# Side-chain substitutions in a minibinder against a bacterial DUF3846 domain-containing protein

Target, DUF3846 domain-containing protein: MDQEEKVLCGSCAYTQKYYLNEEFASLPEGIKNELKIMCVLYTEDVGGTLTLIFDEEGSLQFQTAADEGDLLYDDIGSVLKIKQLQQTKQELLESLEMYYRVFFLGEALSEDDLED

Starting binder: NRKLTQKELNKKYARLFKEMLRKARKIMKKEGDSKKKINNVINGQKKEFEEGKKKYSSGAVVLFIMLAKLLKRAGKSERLKELVKKYEEKLEAN

Modelled complex:
Amino acid sequence: MDQEEKVLCGSCAYTQKYYLNEEFASLPEGIKNELKIMCVLYTEDVGGTLTLIFDEEGSLQFQTAADEGDLLYDDIGSVLKIKQLQQTKQELLESLEMYYRVFFLGEALSEDDLED
Amino acid sequence: NRKLTQKELNKKYARLFKEMLRKARKIMKKEGDSKKKINNVINGQKKEFEEGKKKYSSGAVVLFIMLAKLLKRAGKSERLKELVKKYEEKLEAN
């Protein structure tokens, strides 16, 4: 059974909408709220779109984009804000990766796998 | 069933965390872990919980992080994985 990327959630400044993949609807409400706040604040600050997606290895990736011709999109701000989020929310993001790997991918974790 | 304030929820989650740790200790003991290893895990969890409360205002977020850390330490222990799952479900139920 092939491993695929799986979208967790995203926000779009152009439509002013946030979405959560329904496969993750069972996450605790506090966690879903934190994800929503993080994504919506990003697109309010930077513009464009943000998608959080688990890659084939179960690592959580931030995908950003802007529509062509979006003169308001802050390319430099995007890079800096994503780095800031990865640093300030590190434990939450790592916890989401662990949750996904165990319950969606069925991994048996060892103490050596994810110390970093 | 009644909606709780954020402060009341944070107090509830701290109580759930302590309860979870007591059960985790019992499971580790039954599975043959040494007292030293058990104490290191439990005390490490307590320290990280207190640090998490300084970093996150939501007790739900703090508890979720602690569940993930315990899950990481569970290795192949099915009983510890079941314990984590039980408390993750309690986190959703308020």
């Amino acid at each position: 059974m092939d491993q695929e990327e799986k979208v967790l959630c995203g926000s779009c400044a152009y439509t002013q909408k946030y979405y959560l993949n329904e496969e993750f609807a069972s996450l605790p409400e506090g966690i879903k709220n934190e994800l929503k706040i993080m994504c919506v604040l990003y697109t309010e600050d930077v513009g464009g779109t943000l998608t959080l997606i688990f890659d084939e290895e179960g690592s959580l990736q931030f995908q950003t984009a802007a529509d062509e011709g979006d003169l308001l999109y802050d390319d430099i701000g995007s890079v800096l804000k994503i780095k800031q989020l990865q640093q300030t929310k590190q434990e939450l993001l790592e916890s989401l990766e662990m949750y996904y790997r165990v319950f969606f991918l069925g991994e048996a974790l060892s103490e050596d796998d994810l110390e970093d | 069933n009644r909606k709780l304030t954020q402060k009341e929820l944070n107090k509830k989650y701290a109580r759930l965390f302590k309860e979870m740790l007591r059960k985790a200790r019992k499971i580790m003991k039954k599975e043959g872990d040494s007292k030293k290893k058990i104490n290191n895990v439990i005390n490490g969890q307590k320290k990280e919980f207190e640090e998490g409360k300084k970093k996150y205002s939501s007790g739900a977020v703090v508890l979720f992080i602690m569940l993930a850390k315990l899950l990481k330490r569970a290795g192949k222990s099915e009983r510890l994985k079941e314990l984590v799952k039980k408390y993750e479900e309690k986190l959703e139920a308020n």

All structures and outcomes here were computed, and none was tested by experiment.

## 1. Phe64Leu + Leu71Met + Glu92Leu

Phe64Leu + Leu71Met + Glu92Leu gave a large predicted loss against the starting binder, the first baseline. On binder helix 3, Phe64 had lain against target Leu27, Pro28, Ile31, Ser95, Leu96 and Tyr99, and Leu71 against target Met98, Val102 and Phe103. On helix 4, Glu92 had touched target Ser26. The variant could not be placed reliably, so its new contacts were unknown and no single substitution could be blamed.

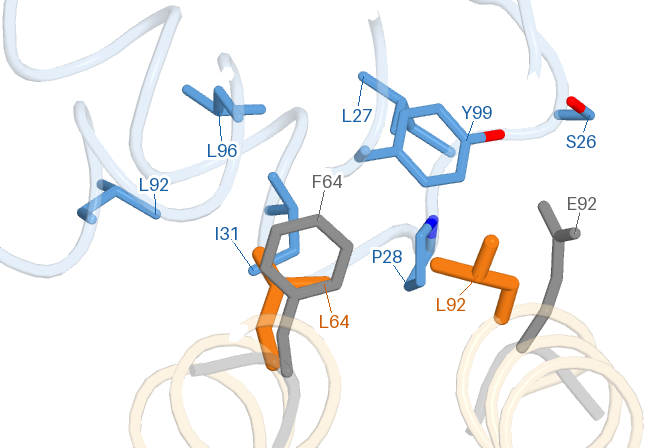
Phe64Leu + Glu92Leu overlaid on the baseline pose, with old side chains gray, new ones orange, and target residues including Ser26, Ile31 and Tyr99 blue. The close-ups each come from a single predicted structure, whose polar contacts are dashed; some don't hold up in repeat predictions, and the text doesn't count them.

## 2. Ile65Arg + Lys81Ala + Glu88Leu

Ile65Arg + Lys81Ala + Glu88Leu was far inferior by the score. Binder Ile65 had packed against target Glu91 and Leu92, and binder Glu88 against target Pro28 and Tyr99, while binder Lys81 had only grazed the target. No dependable complex emerged, but a long, charged arginine may have been a poor replacement for compact, nonpolar isoleucine.

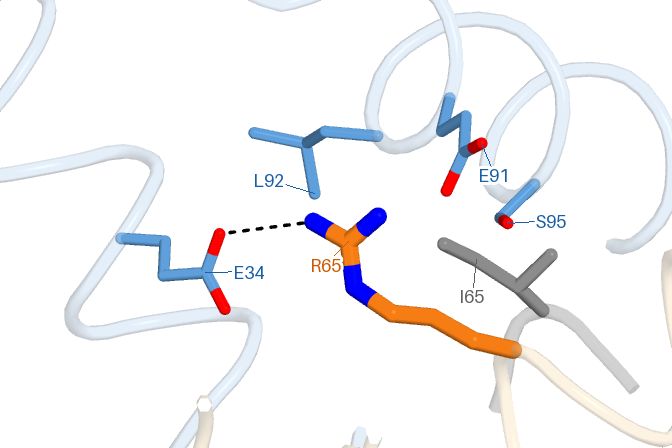
Ile65Arg with target Glu34, Glu91, Leu92 and Ser95.

## 3. Val61Asn + Lys72Tyr + Gly75Val

Val61Asn + Lys72Tyr + Gly75Val was expected to reduce affinity sharply. Binder Val61 had met target Ile31, binder Lys72 had rested on target Met98, and the binder's loop residue Gly75 had brushed target Leu109. The new pose was uncertain. A polar amide beside target Ile31 or a less flexible loop could each have contributed.

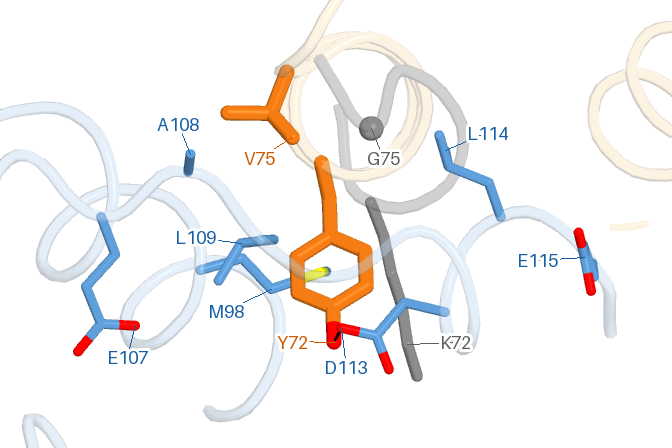
Lys72Tyr + Gly75Val with target residues including Met98 and Leu109.

## 4. Tyr56Arg + Phe64Met + Glu92Trp

A large predicted loss followed Tyr56Arg + Phe64Met + Glu92Trp. The binder gave up the loop tyrosine that had hydrogen-bonded to target Glu91, exchanged the ring at 64 for a flexible chain, and gained bulk where it had touched target Ser26. Without a trustworthy pose, these effects could not be separated.

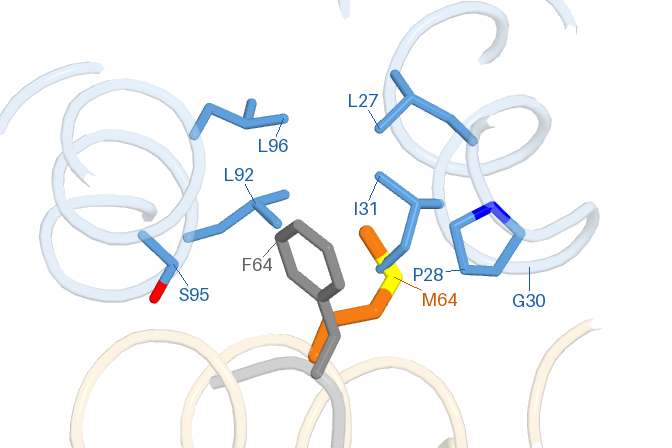
Phe64Met overlaid on the baseline pose near target Pro28, Ile31 and Leu96.

## 5. Val61Lys + Phe64Ile + Ala68His

By the score, Val61Lys + Phe64Ile + Ala68His was far inferior. All three positions lay on the binding face of helix 3, where Val61 and Phe64 had shared target Ile31 and Ala68 had sat against target Ser95. Charge at 61, branching near the backbone at 64 or bulk at 68 might have spoiled this fit, though the model was too uncertain to show it.

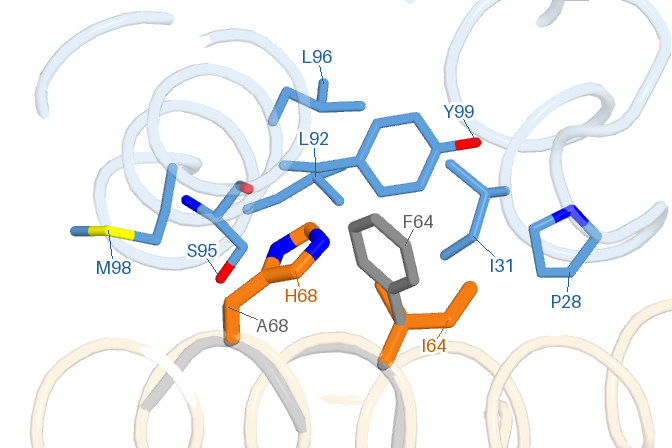
Phe64Ile + Ala68His overlaid on the baseline pose near target Ile31, Ser95 and Met98.

## 6. Phe64Leu + Glu82Tyr + Glu92Leu

Phe64Leu + Glu82Tyr + Glu92Leu produced a predicted gain and became the baseline. Binder Leu64 retained target Ile31, Ser95 and Leu96 from the wider footprint of phenylalanine. On helix 4, Tyr82 reached target Leu114, where glutamate had had no steady partner, and position 92 moved from target Ser26 to Tyr99 and Phe103, aromatic surfaces that suit leucine.

The pose shifted as well. Binder Tyr56 and Ser58 met target Glu34 and Gly30, respectively, and binder Leu71 left target Val102 and Phe103. Binder Lys55 traded its salt bridge with target Glu91 for a hydrogen bond to the backbone of target Thr88. Variant 1 had shared two of these substitutions, so the difference lay in keeping Leu71, adding Tyr82, or both.

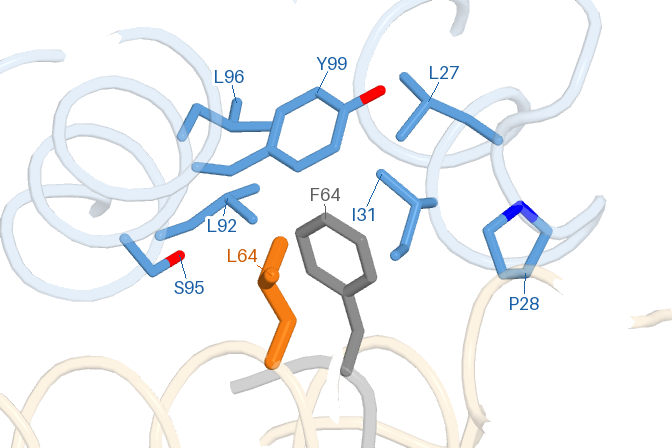
Phe64Leu with target residues including Ile31, Ser95 and Leu96.

## 7. Ala60Ile

Ala60Ile was expected to reduce affinity greatly relative to the new baseline. Binder Ala60, on helix 3, had nestled against target Pro28 and Ile31, and with isoleucine no clear binding mode was found. The site probably had room for little more than a methyl group, even though the larger side chain was also nonpolar.

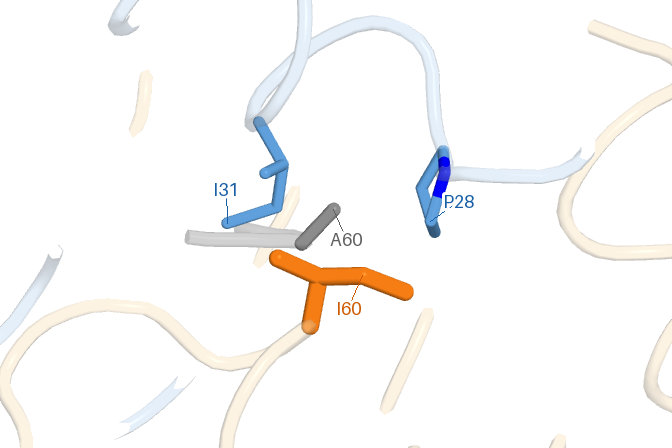
Ala60Ile with target Pro28 and Ile31.

## 8. Lys72Leu + Lys85Tyr + Leu92Phe

Lys72Leu + Lys85Tyr + Leu92Phe brought a large predicted loss. In the baseline, binder Lys72 had formed a salt bridge with target Glu94, binder Lys85 had touched target Val102, and binder Leu92 had lain on target Tyr99 and Phe103. Losing the charge pair was one plausible cause and crowding by the new rings another, but the variant's placement remained unresolved.

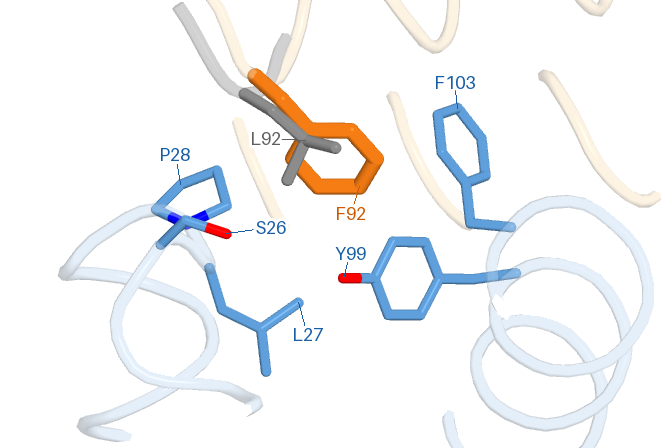
Leu92Phe with target residues including Leu27, Tyr99 and Phe103.

## 9. Ile65Arg + Lys69Arg + Glu78Lys

The variant Ile65Arg + Lys69Arg + Glu78Lys proved far inferior by the score. Binder Ile65 had covered target Glu91 and Leu92, binder Lys69 had paired with that same glutamate, and binder Glu78 had lacked a steady contact. No reliable pose was obtained. Arginine preserved the charge at 69, so suspicion fell more on Ile65Arg, shared with variant 2.

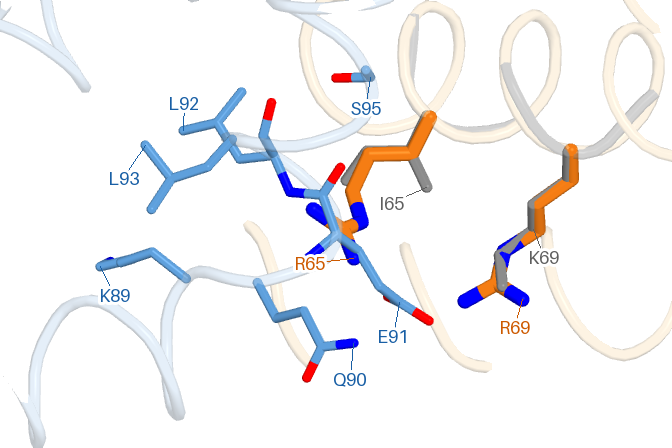
Ile65Arg + Lys69Arg overlaid on the baseline pose near target Glu91, Leu92 and Ser95.

## 10. Lys30Tyr

Lys30Tyr caused a large predicted loss. Binder Lys30 sat on helix 1 with no lasting target contact, yet the variant could not be positioned with confidence. The contacts did not explain this result.

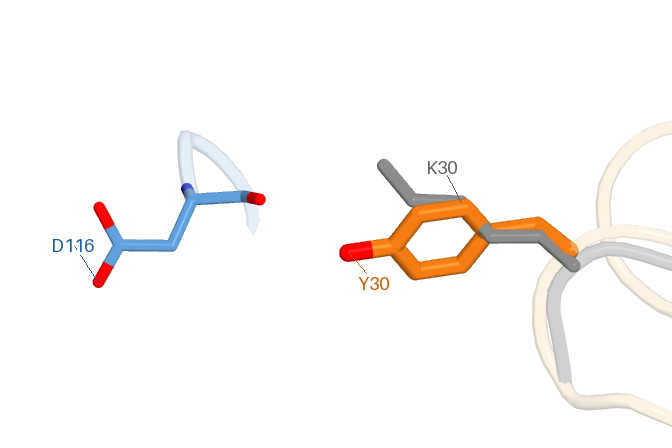
Lys30Tyr overlaid on the baseline pose, with target Asp116.

## 11. Leu71Gly

Leu71Gly was expected to reduce affinity substantially. Binder Leu71 had packed against target Met98, and without it the model settled on no convincing complex. Glycine offers no side chain for packing and tends to destabilize helices, so both the contact and helix 3 itself may have suffered.

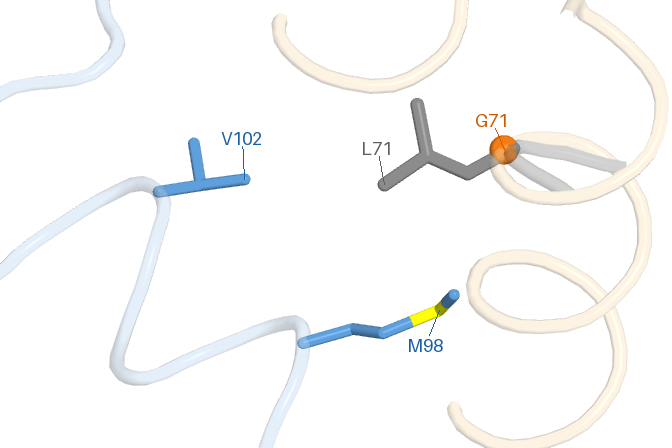
Leu71Gly overlaid on the baseline pose near target Met98 and Val102.

## 12. Lys55Glu + Ala68Ile + Arg79Trp

With Lys55Glu + Ala68Ile + Arg79Trp, the predicted loss was large. Binder Lys55 had hydrogen-bonded to the backbone of target Thr88, binder Ala68 had fitted against target Ser95 and Met98, and binder Arg79 had touched target Leu114. The new geometry was uncertain. Repulsion between binder Glu55 and target Glu91 was possible, as was crowding at 68, also enlarged in variant 5.

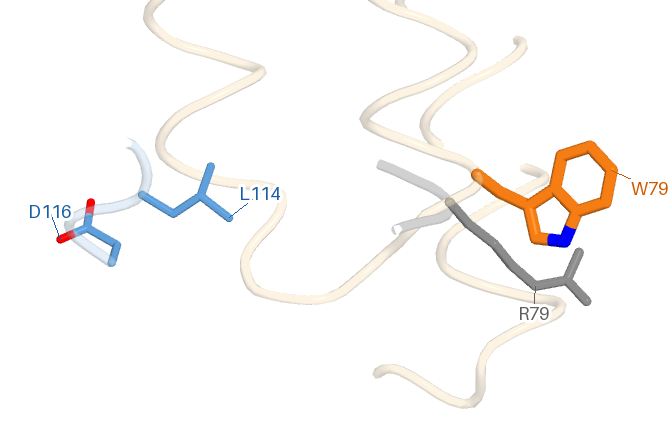
Arg79Trp with target Leu114 and Asp116.

## 13. Glu78Lys

Glu78Lys alone was superior by the score and was carried forward. Where glutamate on binder helix 4 had made no steady contact, lysine packed against target Leu114. That leucine lay among the target's acidic Asp113, Glu115 and Asp116, so the charge reversal may also have helped, although no salt bridge was seen. The loss in variant 9 therefore probably came from its other substitutions.

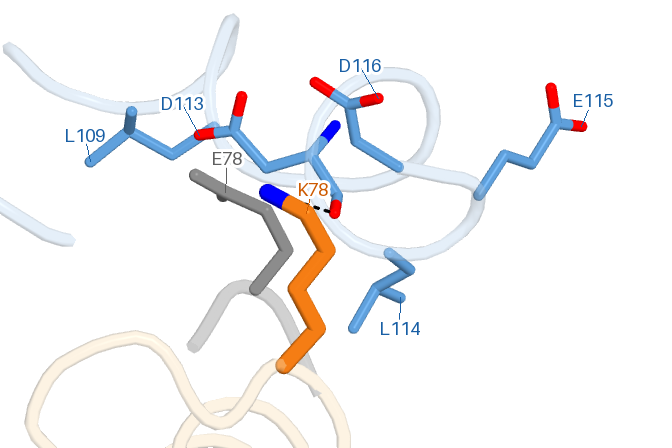
Glu78Lys with target Leu109, Asp113, Leu114, Glu115 and Asp116.

## 14. Asn10Glu + Asn40Glu + Ile65Arg

Asn10Glu + Asn40Glu + Ile65Arg was expected to reduce affinity severely. Neither asparagine, on binder helices 1 and 2, had steadily touched the target, whereas Ile65 had packed against target Glu91 and Leu92. Like the earlier variants with Arg65, this one lacked a credible pose. The pattern suggested a need for nonpolar packing at 65, although that substitution was never tested alone.

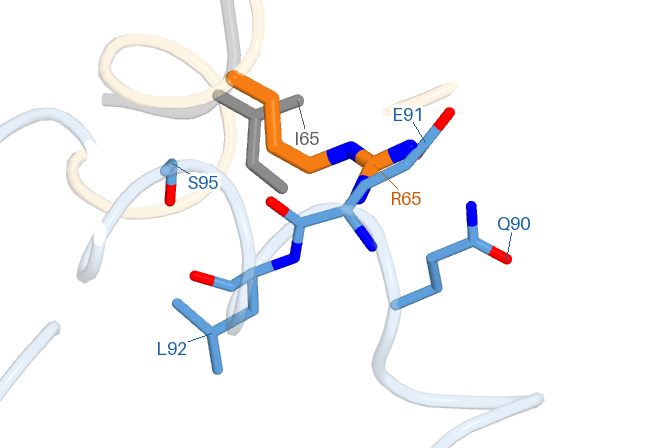
Ile65Arg overlaid on the baseline pose near target Gln90, Glu91, Leu92 and Ser95.

## 15. Lys69Met

Lys69Met led to a large predicted loss. Binder Lys69 had both packed against target Glu91 and formed a salt bridge with it. Methionine offered a similarly long, flexible chain without the charge, and the complex became poorly defined, suggesting that the charge pair mattered more than the packing.

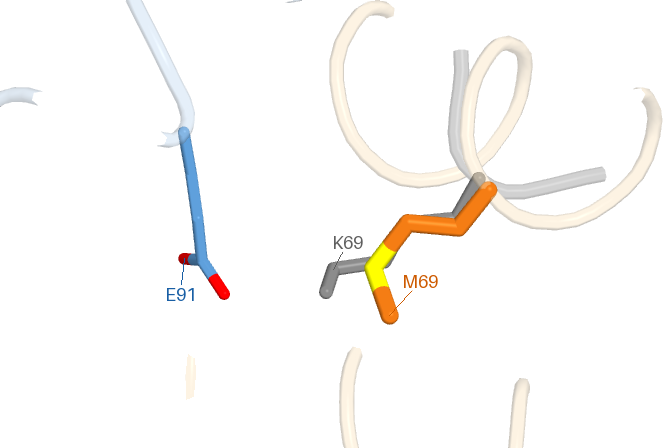
Lys69Met overlaid on the baseline pose beside target Glu91.

## 16. Glu88Leu

Glu88Leu was expected to enhance affinity greatly and joined the baseline. On binder helix 4, Glu88 had lain against target Met98, Tyr99 and Phe103. Leucine kept the contacts with Met98 and Phe103, and binder Leu71 additionally reached target Leu109. The likely benefit was the removal of a carboxylate from a nonpolar patch, where shedding its water is costly. The same substitution had appeared in variant 2, where its companions or the earlier baseline may have masked its value.

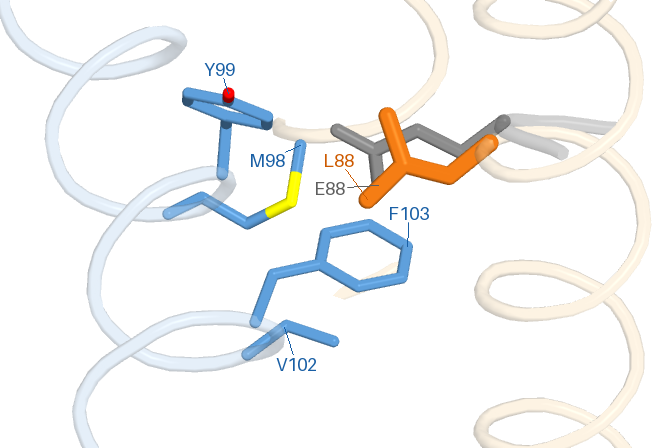
Glu88Leu with target Met98, Tyr99, Val102 and Phe103.

## 17. Leu64Phe

Leu64Phe, a return to the starting residue, was inferior by the score. The ring kept target Ile31 and Ser95 and added Leu27, Pro28, Met98 and Tyr99, but lost Leu96. The binder shifted, gaining contacts through its Val61, Leu67 and Tyr82, while its Tyr56, Ser58 and Ala60 parted from target Glu34, Gly30 and Pro28, respectively. Leucine apparently let the whole binder seat better despite touching less itself, and it was retained.

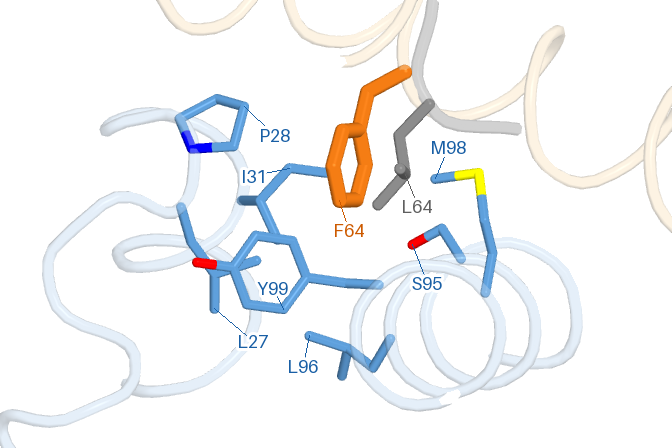
Leu64Phe with target residues including Pro28, Ile31, Leu96 and Tyr99.

## 18. Val61Met + Lys81Phe + Leu92Ala

A large predicted loss accompanied Val61Met + Lys81Phe + Leu92Ala. Binder Ala92 kept only target Phe103, giving up Leu27 and Tyr99, and binder Phe81 merely grazed target Val102, whereas lysine had rested on target Leu109. Binder Met61 extended beyond target Ile31 to Glu34 and Leu92, but the nearby binder residues Tyr56, Ala60 and Leu64 each lost contacts. Thinner packing along helix 4 and crowding at 61 may have outweighed gains such as a hydrogen bond from binder Tyr56 to target Glu91.

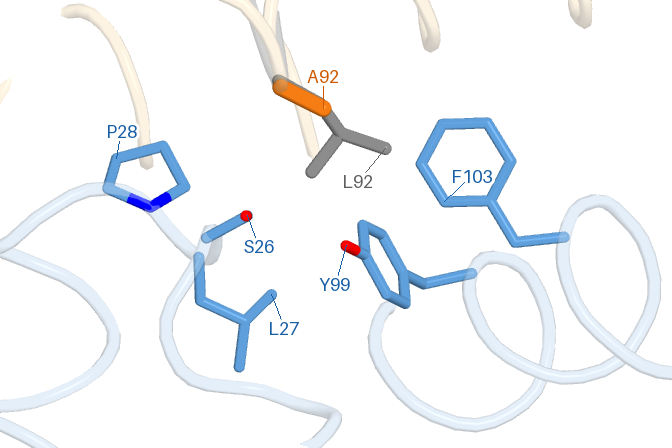
Leu92Ala with target residues including Leu27, Tyr99 and Phe103.

## 19. Leu64Ser + Leu88Trp + Glu89Phe

Leu64Ser + Leu88Trp + Glu89Phe was far inferior by the score. Binder Ser64 lost target Leu96 and scarcely reached Ile31 and Ser95. Binder Trp88 kept target Phe103 but exchanged Met98 for Tyr99, while binder Phe89 only skimmed the Phe103 ring on which glutamate had packed. The pose shifted, drawing binder Leu71 and Lys81 away from target Leu109. A small polar residue in the nonpolar site at 64 was a plausible cause, though the two new aromatics could have contributed.

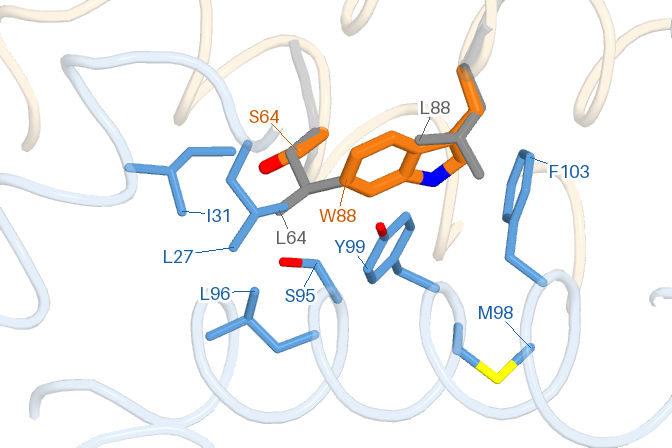
Leu64Ser + Leu88Trp with target residues including Ile31, Leu96, Met98 and Phe103.

## What the predictions favored

The best design overall was variant 16, carrying Phe64Leu + Glu78Lys + Glu82Tyr + Glu88Leu + Glu92Leu. It showed a large predicted gain over the start and a confidently modelled interface.

Final binder: NRKLTQKELNKKYARLFKEMLRKARKIMKKEGDSKKKINNVINGQKKEFEEGKKKYSSGAVVLLIMLAKLLKRAGKSKRLKYLVKKYLEKLLAN

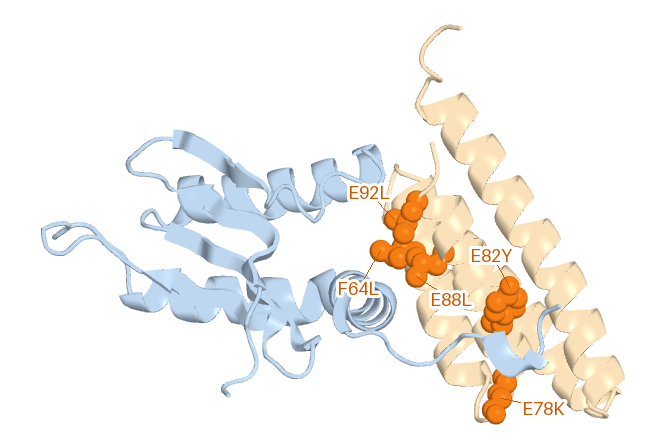
The final complex, with the target pale blue, the binder pale orange, and side chains that differ from the start as orange spheres.

The predictions favored aliphatic side chains of closely matched size on binder helix 3. Ala60, Val61 and Leu64 gathered around target Ile31, while binder Ile65 covered target Leu92 and binder Ala68 and Leu71 met target Met98. On helix 4, leucines at 88 and 92 covered the nonpolar surface formed by target Leu27, Met98, Tyr99 and Phe103. Single substitutions supported Ala60, Leu64, Leu71 and Leu88, whereas binder Tyr82 and Leu92 were judged only in combinations.

Around this core, positive charge was preferred. In the final model, binder Lys55 and Lys69 formed salt bridges with target Glu91, as did binder Lys72 with target Glu94. Lysine was also favored over glutamate at 78, near the target's acidic tail.

The predictions argued directly against isoleucine at binder position 60, phenylalanine at 64, methionine at 69, glycine at 71, glutamate at 88 and, for no evident reason, tyrosine at 30. Less directly, they discouraged arginine at 65, polar residues at 61 or 64, bulk at 68, loss of the lysine at 72, and trimming 92 to alanine.